Editing a nanobody against the signal recognition particle 19 kDa protein

Target, from a Candidatus Bathyarchaeota archaeon: MRKLEGKCIVWLAYFDASKTRKEGRRVPKKLAVEAPKLEEVIKAAEALNLNPKLKAEAKYPRAWWSKSGYIIVDKKETKNRTLAMLAEKILELRKKK

Starting nanobody: QVQLVESGGGLVQAGDSLTLSCAASGRTDSILISGWFRQHPGKEREFVASIFWSSGDTYYADSVKGRFTISRDDVKNMVYLQMNSLKPEDTAVYYCAARTLDYYGGRPRSEDYWGQGTQVTVSS

Predicted structure:
Amino acid sequence: MRKLEGKCIVWLAYFDASKTRKEGRRVPKKLAVEAPKLEEVIKAAEALNLNPKLKAEAKYPRAWWSKSGYIIVDKKETKNRTLAMLAEKILELRKKK
Amino acid sequence: QVQLVESGGGLVQAGDSLTLSCAASGRTDSILISGWFRQHPGKEREFVASIFWSSGDTYYADSVKGRFTISRDDVKNMVYLQMNSLKPEDTAVYYCAARTLDYYGGRPRSEDYWGQGTQVTVSS
């Protein structure tokens, strides 16, 4: 399996306040949100210049316009730091309105 | 609300080129992703190409990769599909699409908008 050099895989569950860490949450609950959307992760990654690439789930056609799947982003230092940056940006976007 | 209007369809010969245009109006600042889909006679709508508005990153269906190019014009709020080396198999109604993200009371809302379609017919 090829390594994702300088990039990391980001799942929506990482930011989901309704999930435990065993269920897939990767950020502290204070940084998590209810009902996160893939579009929010994409917008956050674009605002942080992390070059997001949307990937569909394996069971669906290769449709780059999927509402489900995961995102590959540039890694900033570590995966955990990158996820924290994304989570903070998502929270910021939600506060604008 | 976003409204999308396609233009540029028509009848062409195999091997020809065509450019489709999609004019966006309304809340265009909320658009994250624009794209093109097509529907062949008697079949379901299929993905053709998409472009992220902020980054300009593009994605293509395997069947059109290398022949079609999606692009956008931020000033005119236009999305284009340049179709080269057209084949009879490309005959379809082509739809412009956009996906938005807005916030209402701190809650994200994502919506998909579609144009009415433009016919492309490629004769052999």
């Amino acid at each position: 399996m090829r390594k994702l050099e300088g990039k990391c895989i980001v799942w929506l569950a990482y930011f989901d306040a309704s999930k435990t860490r065993k269920e897939g949450r990767r950020v502290p609950k204070k940084l998590a949100v209810e009902a996160p959307k893939l579009e929010e992760v994409i917008k956050a990654a674009e605002a942080l210049n992390l070059n997001p690439k949307l990937k569909a789930e394996a069971k669906y056609p290769r449709a780059w316009w999927s509402k489900s799947g995961y995102i590959i982003v540039d890694k900033k230092e570590t995966k955990n730091r990158t996820l924290a940056m994304l989570a903070e940006k998502i929270l910021e976007l939600r506060k604008k309105k | 609300q976003v409204q999308l209007v396609e233009s540029g369809g028509g009848l062409v010969q195999a091997g020809d080129s065509l450019t489709l245009s999609c004019a966006a109006s309304g809340r265009t600042d909320s658009i994250l992703i624009s794209g093109w889909f097509r529907q062949h006679p008697g079949k379901e709508r299929e993905f053709v190409a998409s472009i992220f508005w902020s980054s300009g990153d593009t994605y293509y269906a395997d069947s059109v990769k290398g022949r079609f190019t999606i692009s956008r014009d931020d000033v005119k709020n236009m999305v284009y599909l340049q179709m080269n080396s057209l084949k009879p198999e490309d005959t379809a109604v082509y739809y412009c699409a956009a996906r938005t993200l807005d916030y209402y009371g701190g809650r994200p809302r994502s919506e998909d908008y579609w144009g009415q379609g433009t016919q492309v017919t490629v004769s052999s």

The site combines helical residues of the target, including Glu39, Glu40, Ile42, Lys43, Glu46, Leu93 and Arg94, with loop stretches at Asn51 to Ala56 and Pro61 to Trp65. It offers both charged groups and greasy surfaces. Numbering runs sequentially along each chain and follows no antibody scheme. All structures and outcomes here are model predictions, untested by experiment. Each trial modifies the running best, initially the starting nanobody, and is compared with it.

Trial 1 changes glycine 105 to tyrosine in CDR3, and is predicted to be neutral. Glycine only grazes the target's Lys97, and the much larger ring does no more. The position seems to offer little grip, and the glycine stays.

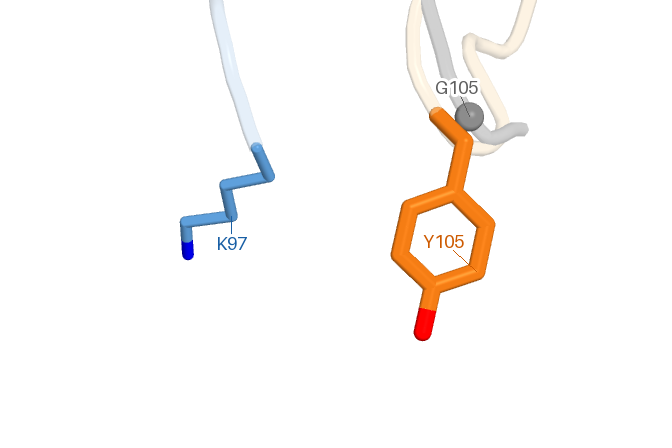
Glycine 105 to tyrosine near the target's Lys97, with the old side chain gray, the new one orange and target residues blue. In every panel, a dashed line is a polar contact in that particular model; the text goes by what most predictions agree on, which may be fewer bonds.

Trial 2, tyrosine 103 to threonine in CDR3, ranks far worse. The tyrosine hydrogen bonds to the target's Glu40 and lies against Leu93, Arg94 and Lys97. With threonine, the model cannot place the nanobody reliably. Threonine has a hydroxyl too, but probably lacks the reach and broad surface to span these residues. The edit is dropped.

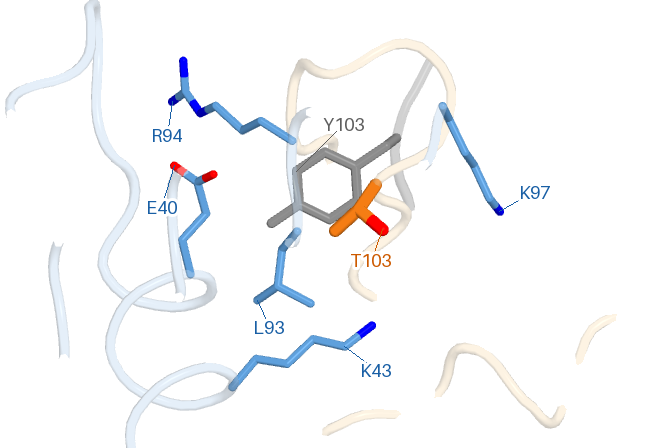
Tyrosine 103 to threonine, overlaid on the earlier pose, with the target's Glu40, Lys43, Leu93, Arg94 and Lys97.

Trial 3 pairs serine 54 to lysine in CDR2 with serine 110 to alanine in CDR3, and is expected to help. Lys54 rests against the target's Glu46 as the serine did, and its positive charge may suit that acid, although no salt bridge appears. Ala110 stays in contact with the target's Glu39 but gives up the hydrogen bond to it. Either edit could account for the gain, and both enter the running best.

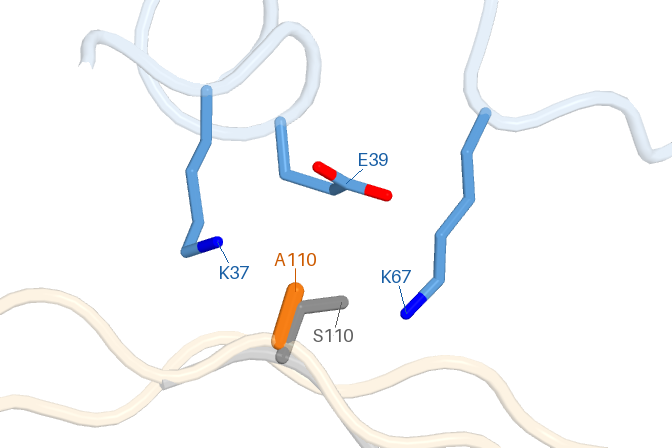
Serine 110 to alanine, with the target's Lys37, Glu39 and Lys67.

In trial 4, tyrosine 59 to phenylalanine in CDR2 and glycine 106 to aspartate in CDR3 are together predicted to be deleterious. Without the hydroxyl, residue 59 trades a hydrogen bond to the backbone of the target's Leu54 for simple contact. Asp106 meets the target's Arg94 more fully than glycine does, without forming a salt bridge. The lost bond or a less flexible CDR3 could be the cost. Neither edit is kept.

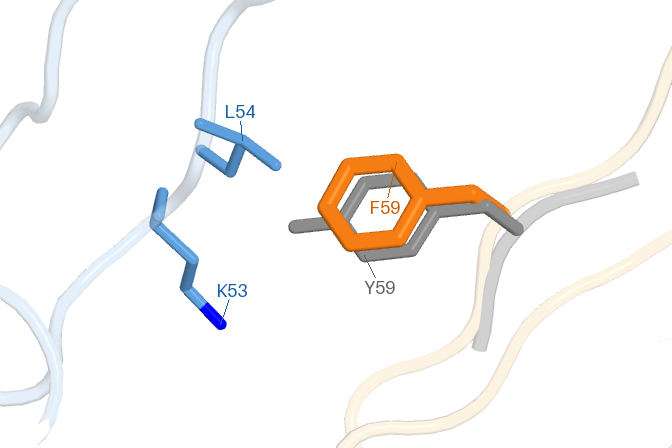
Tyrosine 59 to phenylalanine beside the target's Lys53 and Leu54.

Trial 5 makes two CDR2 edits, phenylalanine 52 to leucine and aspartate 57 to asparagine, and the design ranks better. Leu52 keeps contact with the target's Ile42 and exchanges Leu54 for Pro52. Asn57 gives up the salt bridge to the target's Lys53, though still touching it, and hydrogen bonds to Asn51 and the Pro52 backbone. An amide can donate hydrogen bonds where a carboxylate cannot, which may suit this loop. The binder's Leu32 and Tyr59 also gain contact with the target's Ile42 and Ala56, respectively. Both edits carry forward.

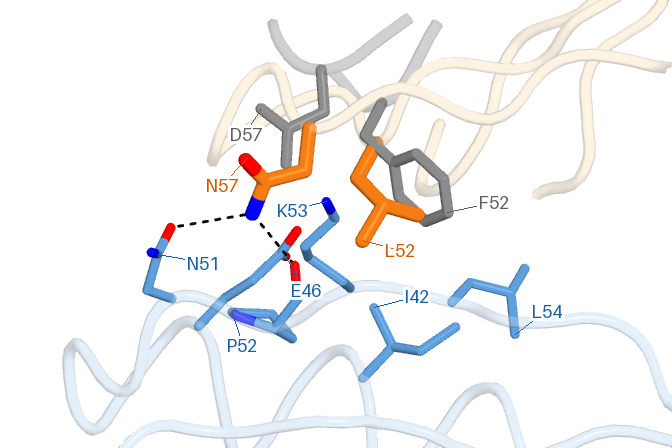
Phenylalanine 52 to leucine and aspartate 57 to asparagine, with the target's Ile42, Glu46 and Asn51 to Leu54.

Trial 6 combines asparagine 57 to aspartate with proline 108 to valine in CDR3, and is expected to hurt. The salt bridge to the target's Lys53 returns at the expense of the bonds to Asn51 and Pro52. Where proline touches the target's Lys37, Glu40 and Arg94, valine reaches only Lys37. The binder's Tyr103 also loses its bond to Glu40, and its Leu32 leaves Lys43. Proline may brace CDR3, but the reversal at 57 could matter as much. The running best stands.

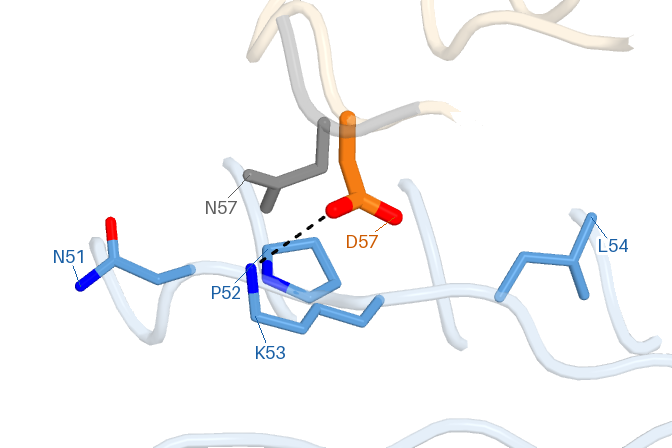
Asparagine 57 to aspartate beside the target's Asn51, Pro52, Lys53 and Leu54.

With isoleucine 33 to arginine in CDR1 and arginine 99 to tyrosine in CDR3, trial 7 is much less likely to bind, by the model. Arg33 keeps the contact with the target's Trp64 and adds Leu54, bringing a charge against greasy side chains. Tyr99 touches both target tryptophans, but replaces the salt bridge to Glu39 with a hydrogen bond and loses the bond to the Trp65 backbone. Either mismatch might outweigh the new contacts that CDR2 makes with the target's Glu46 and Leu54. Both edits are discarded.

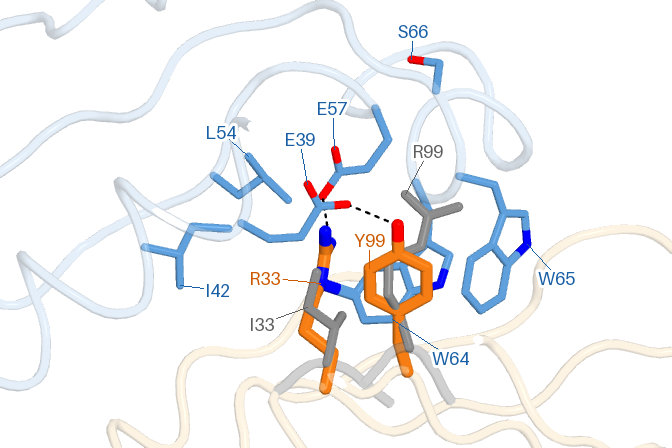
Arginine 99 to tyrosine and isoleucine 33 to arginine, with target residues including Glu39, Leu54, Trp64 and Trp65.

Trial 8 takes leucine 32 to arginine in CDR1 and serine 55 to arginine in CDR2, and is predicted to be very damaging. Leu32 normally sits against the target's Glu39, Ile42 and Lys43, while Ser55 just skims Glu46, Asn51 and Pro52. The variant has no dependable placement. Despite the nearby acids, the arginines may be too bulky, and Arg32 could be repelled by Lys43. Neither is retained.

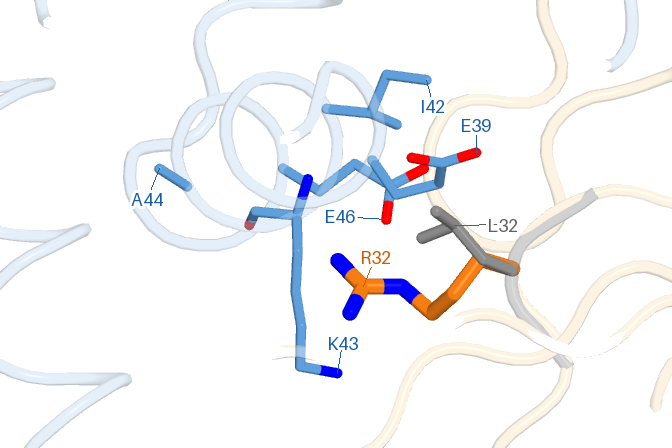
Leucine 32 to arginine, overlaid on the earlier pose, with the target's Glu39, Ile42, Lys43, Ala44 and Glu46.

Trial 9, tyrosine 103 to alanine, ranks far below the running best. A methyl group can neither hydrogen bond to the target's Glu40 nor cover Leu93 and Arg94 as the ring does, and no trustworthy complex emerges. Together with the threonine result, this points to Tyr103 as an anchor. It stays.

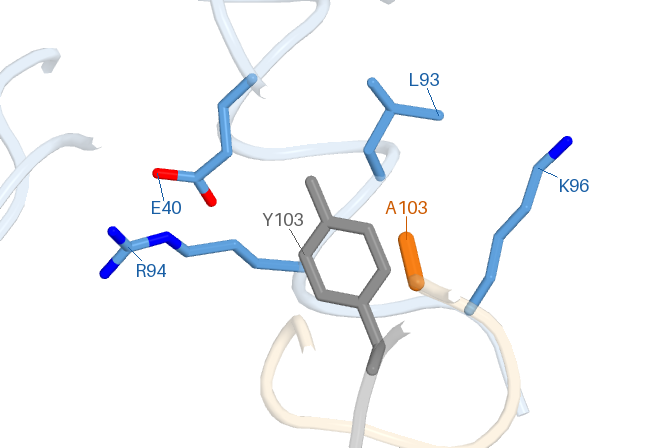
Tyrosine 103 to alanine, with the target's Glu40, Leu93, Arg94 and Lys96.

In trial 10, asparagine 57 to glycine and arginine 99 to glutamine are expected to hurt badly. Glycine has no side chain to bond with the target's Asn51 and Pro52, and neutral glutamine cannot make arginine's salt bridge to Glu39. The model finds no convincing arrangement, so the two losses cannot be weighed separately. The pair is set aside.

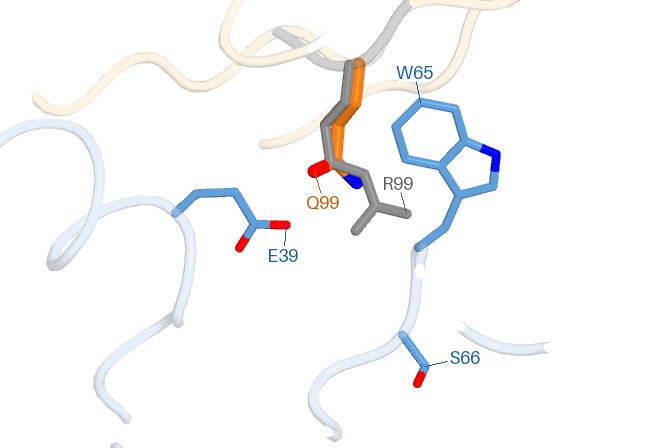
Arginine 99 to glutamine, overlaid on the earlier pose, with the target's Glu39, Trp65 and Ser66.

Trial 11 brings together tyrosine 59 to leucine, aspartate 102 to serine in CDR3 and alanine 110 to threonine, and is predicted to be advantageous. Tyr59 lies against the target's Lys55 and Ala56, whereas leucine only brushes Leu54 and Ala56. Residue 102 has no consistent target contact in either form, and Thr110 touches the target's Glu39 as alanine did. The binder's Ser55 gains a hydrogen bond to the target's Pro52 backbone. The contacts do little to explain the gain, though shedding a negative charge might help near an acidic helix. All three edits join the running best.

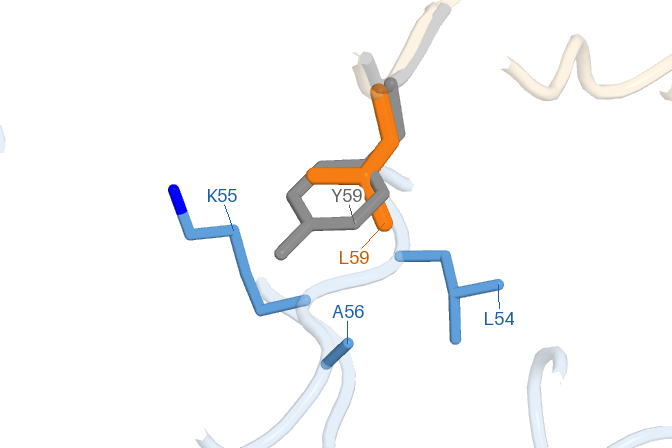
Tyrosine 59 to leucine beside the target's Leu54, Lys55 and Ala56.

Trial 12, arginine 99 to leucine with glycine 106 to asparagine, ranks worse. Leu99 still touches the target's Glu39 and Trp65, but the salt bridge is gone. Asn106 settles against the target's Arg94, while in CDR2 Ser55 shifts its bonding from the target's Pro52 to Glu46 and Asn57 leaves Lys53. The missing charge is a plausible cause, although this is also another setback involving Gly106. Neither edit is adopted.

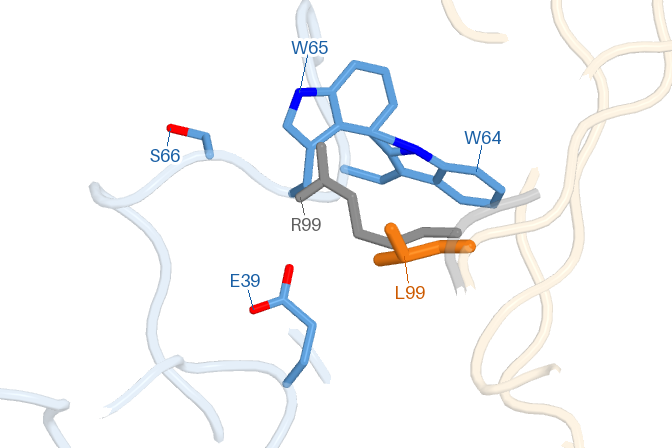
Arginine 99 to leucine, with the target's Glu39, Trp64, Trp65 and Ser66.

For trial 13, isoleucine 33 to lysine and lysine 54 to serine, the model makes binding far less likely. Ile33 ordinarily contacts the target's Trp65, and Lys54 its Glu46, but the variant's position is uncertain. Since the starting design docks with serine at 54, suspicion leans toward the charge at 33, though it is not tested alone. The running best is unchanged.

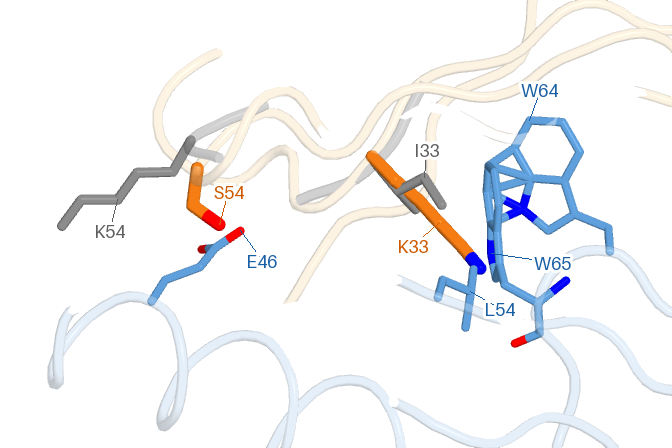
Isoleucine 33 to lysine and lysine 54 to serine, overlaid on the earlier pose, with the target's Glu46, Leu54, Trp64 and Trp65.

Trial 14 changes leucine 59 to arginine and alanine 98 to leucine in CDR3, and is predicted to be tolerated, with no clear gain. Arg59 reaches the backbone of the target's Trp64 with a hydrogen bond, while residue 98 remains at the fringe of that tryptophan. The binder's Ser55 again swaps the target's Pro52 for Glu46, its Asn57 loses the bond to Asn51, and its Arg99 leaves Trp65. Gains and losses appear to cancel, and the edits are not kept.

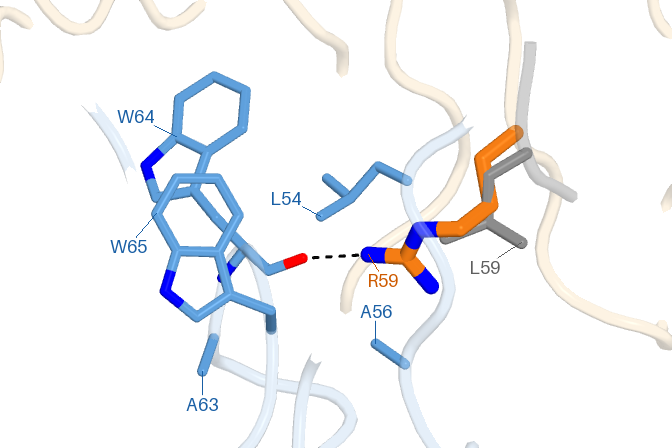
Leucine 59 to arginine, with the target's Leu54, Ala56, Ala63, Trp64 and Trp65.

Trial 15, leucine 52 to asparagine plus leucine 59 to phenylalanine, is predicted to be strongly deleterious. Leu52 covers the target's Ile42 and Pro52, Leu59 makes only light contact, and replacing both leaves the docking unresolved. Phe59 still allowed a defined complex in trial 4, so a polar amide on the greasy patch at Ile42 is the likelier, though unproven, problem. Both leucines stay.

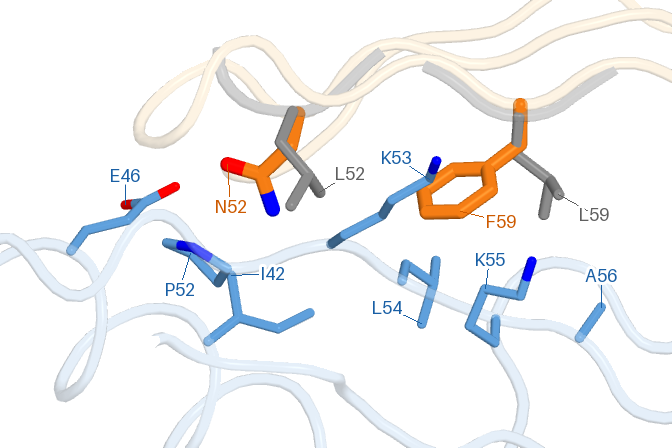
Leucine 52 to asparagine and leucine 59 to phenylalanine, overlaid on the earlier pose, with the target's Ile42, Glu46 and Pro52 to Ala56.

Trial 16 changes arginine 99 to lysine and is predicted to be beneficial. Lysine preserves the salt bridge to the target's Glu39 and the contact with Trp65, and adds Trp64. The framework engages further too: the binder's Phe37 meets the target's Arg62, its Glu46 meets the target's Pro61, and its Phe47 forms a backbone-to-backbone hydrogen bond with that proline. CDR2 loses the Ser55 bond to the target's Pro52 and the Asn57 contact with Lys53. This lone edit earns the credit, perhaps because a slimmer cation lets the tryptophan loop settle closer. Lys99 carries forward.

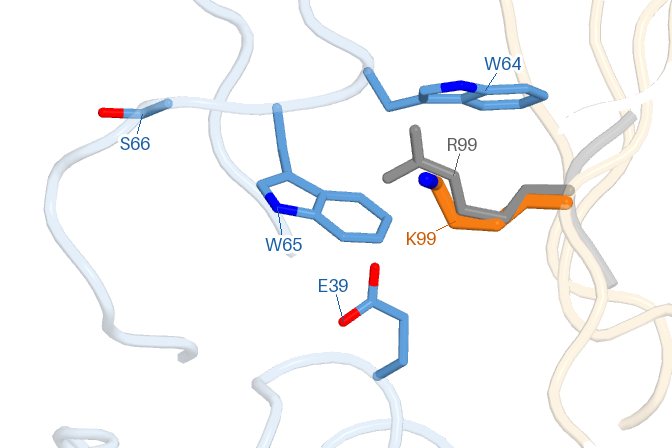
Arginine 99 to lysine, with the target's Glu39, Trp64, Trp65 and Ser66.

Trial 17, aspartate 112 to valine in CDR3, ranks worse. Aspartate hydrogen bonds to the target's Trp64, whereas valine merely leans on Trp65. The binder's Leu52 gains the target's Leu54, but its Ile33, Phe37 and Glu46 lose their contacts with the target's Trp65, Arg62 and Pro61, respectively. The polar bond seems to position this loop in a way that added grease cannot. Asp112 is retained.

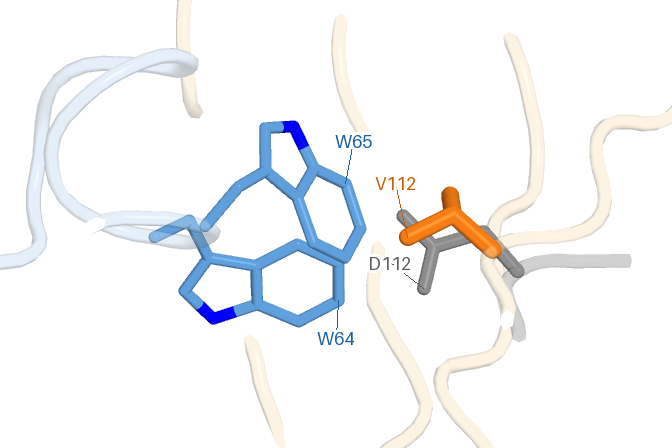
Aspartate 112 to valine beside the target's Trp64 and Trp65.

In trial 18, lysine 54 to histidine and tyrosine 103 to methionine are expected to hurt severely. Histidine offers the target's Glu46 a shorter, mostly neutral side chain. Methionine is hydrophobic but lacks the flat ring that covers the target's Leu93 and Arg94 and the hydroxyl that bonds to Glu40. The model settles on no reliable complex, as with the other replacements of Tyr103, though histidine may contribute. Neither edit is kept.

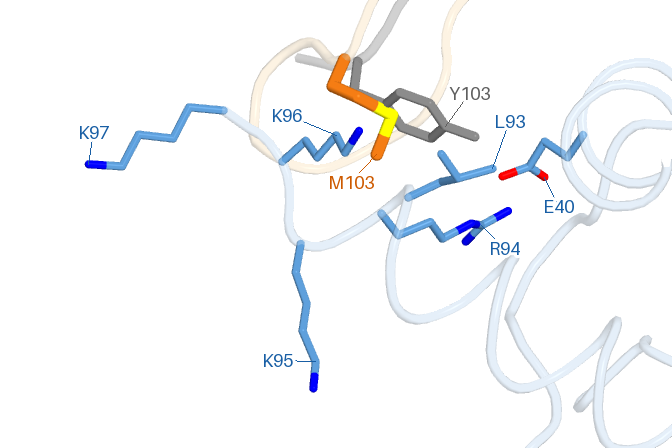
Tyrosine 103 to methionine, overlaid on the earlier pose, with the target's Glu40 and Leu93 to Lys97.

The best design overall comes from trial 16. It carries Leu52, Lys54, Asn57, Leu59, Lys99, Ser102 and Thr110, ranks far better than the start, and has a confidently predicted interface.

Final nanobody: QVQLVESGGGLVQAGDSLTLSCAASGRTDSILISGWFRQHPGKEREFVASILWKSGNTLYADSVKGRFTISRDDVKNMVYLQMNSLKPEDTAVYYCAAKTLSYYGGRPRTEDYWGQGTQVTVSS

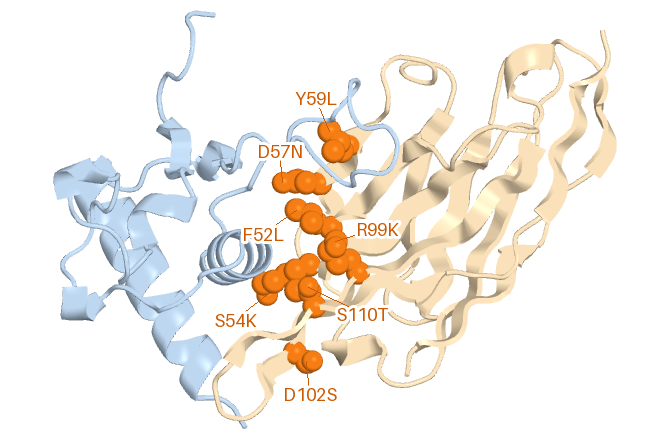
The whole final complex, with the target pale blue, the binder pale orange and side chains that differ from the start as orange spheres.

The predictions favor a binder anchored through CDR3. The clearest preferences, supported by single edits, are tyrosine at 103 to span the target's Glu40, Leu93 and Arg94, lysine over arginine at 99 to pair with Glu39 beside Trp64 and Trp65, and aspartate at 112 to hydrogen bond to Trp64. The binder's Leu101 and Pro108 add contact around the target's Glu40, and framework residues meet Pro61 and Arg62.

With less certainty, because the edits come in groups, the predictions favor hydrophobic side chains at binder positions 32 and 52 over the target's Ile42, and at 33 against its tryptophans. They also lean toward lysine at 54 by the target's Glu46 and asparagine at 57 to bond with the Pro52 backbone. Positions 59 and 105 appear more permissive. The changes to avoid, by the model, are replacing Tyr103 or Asp112, removing the positive charge at 99, putting charged or polar groups at 32, 33 or 52, and possibly giving up Gly106 or Pro108.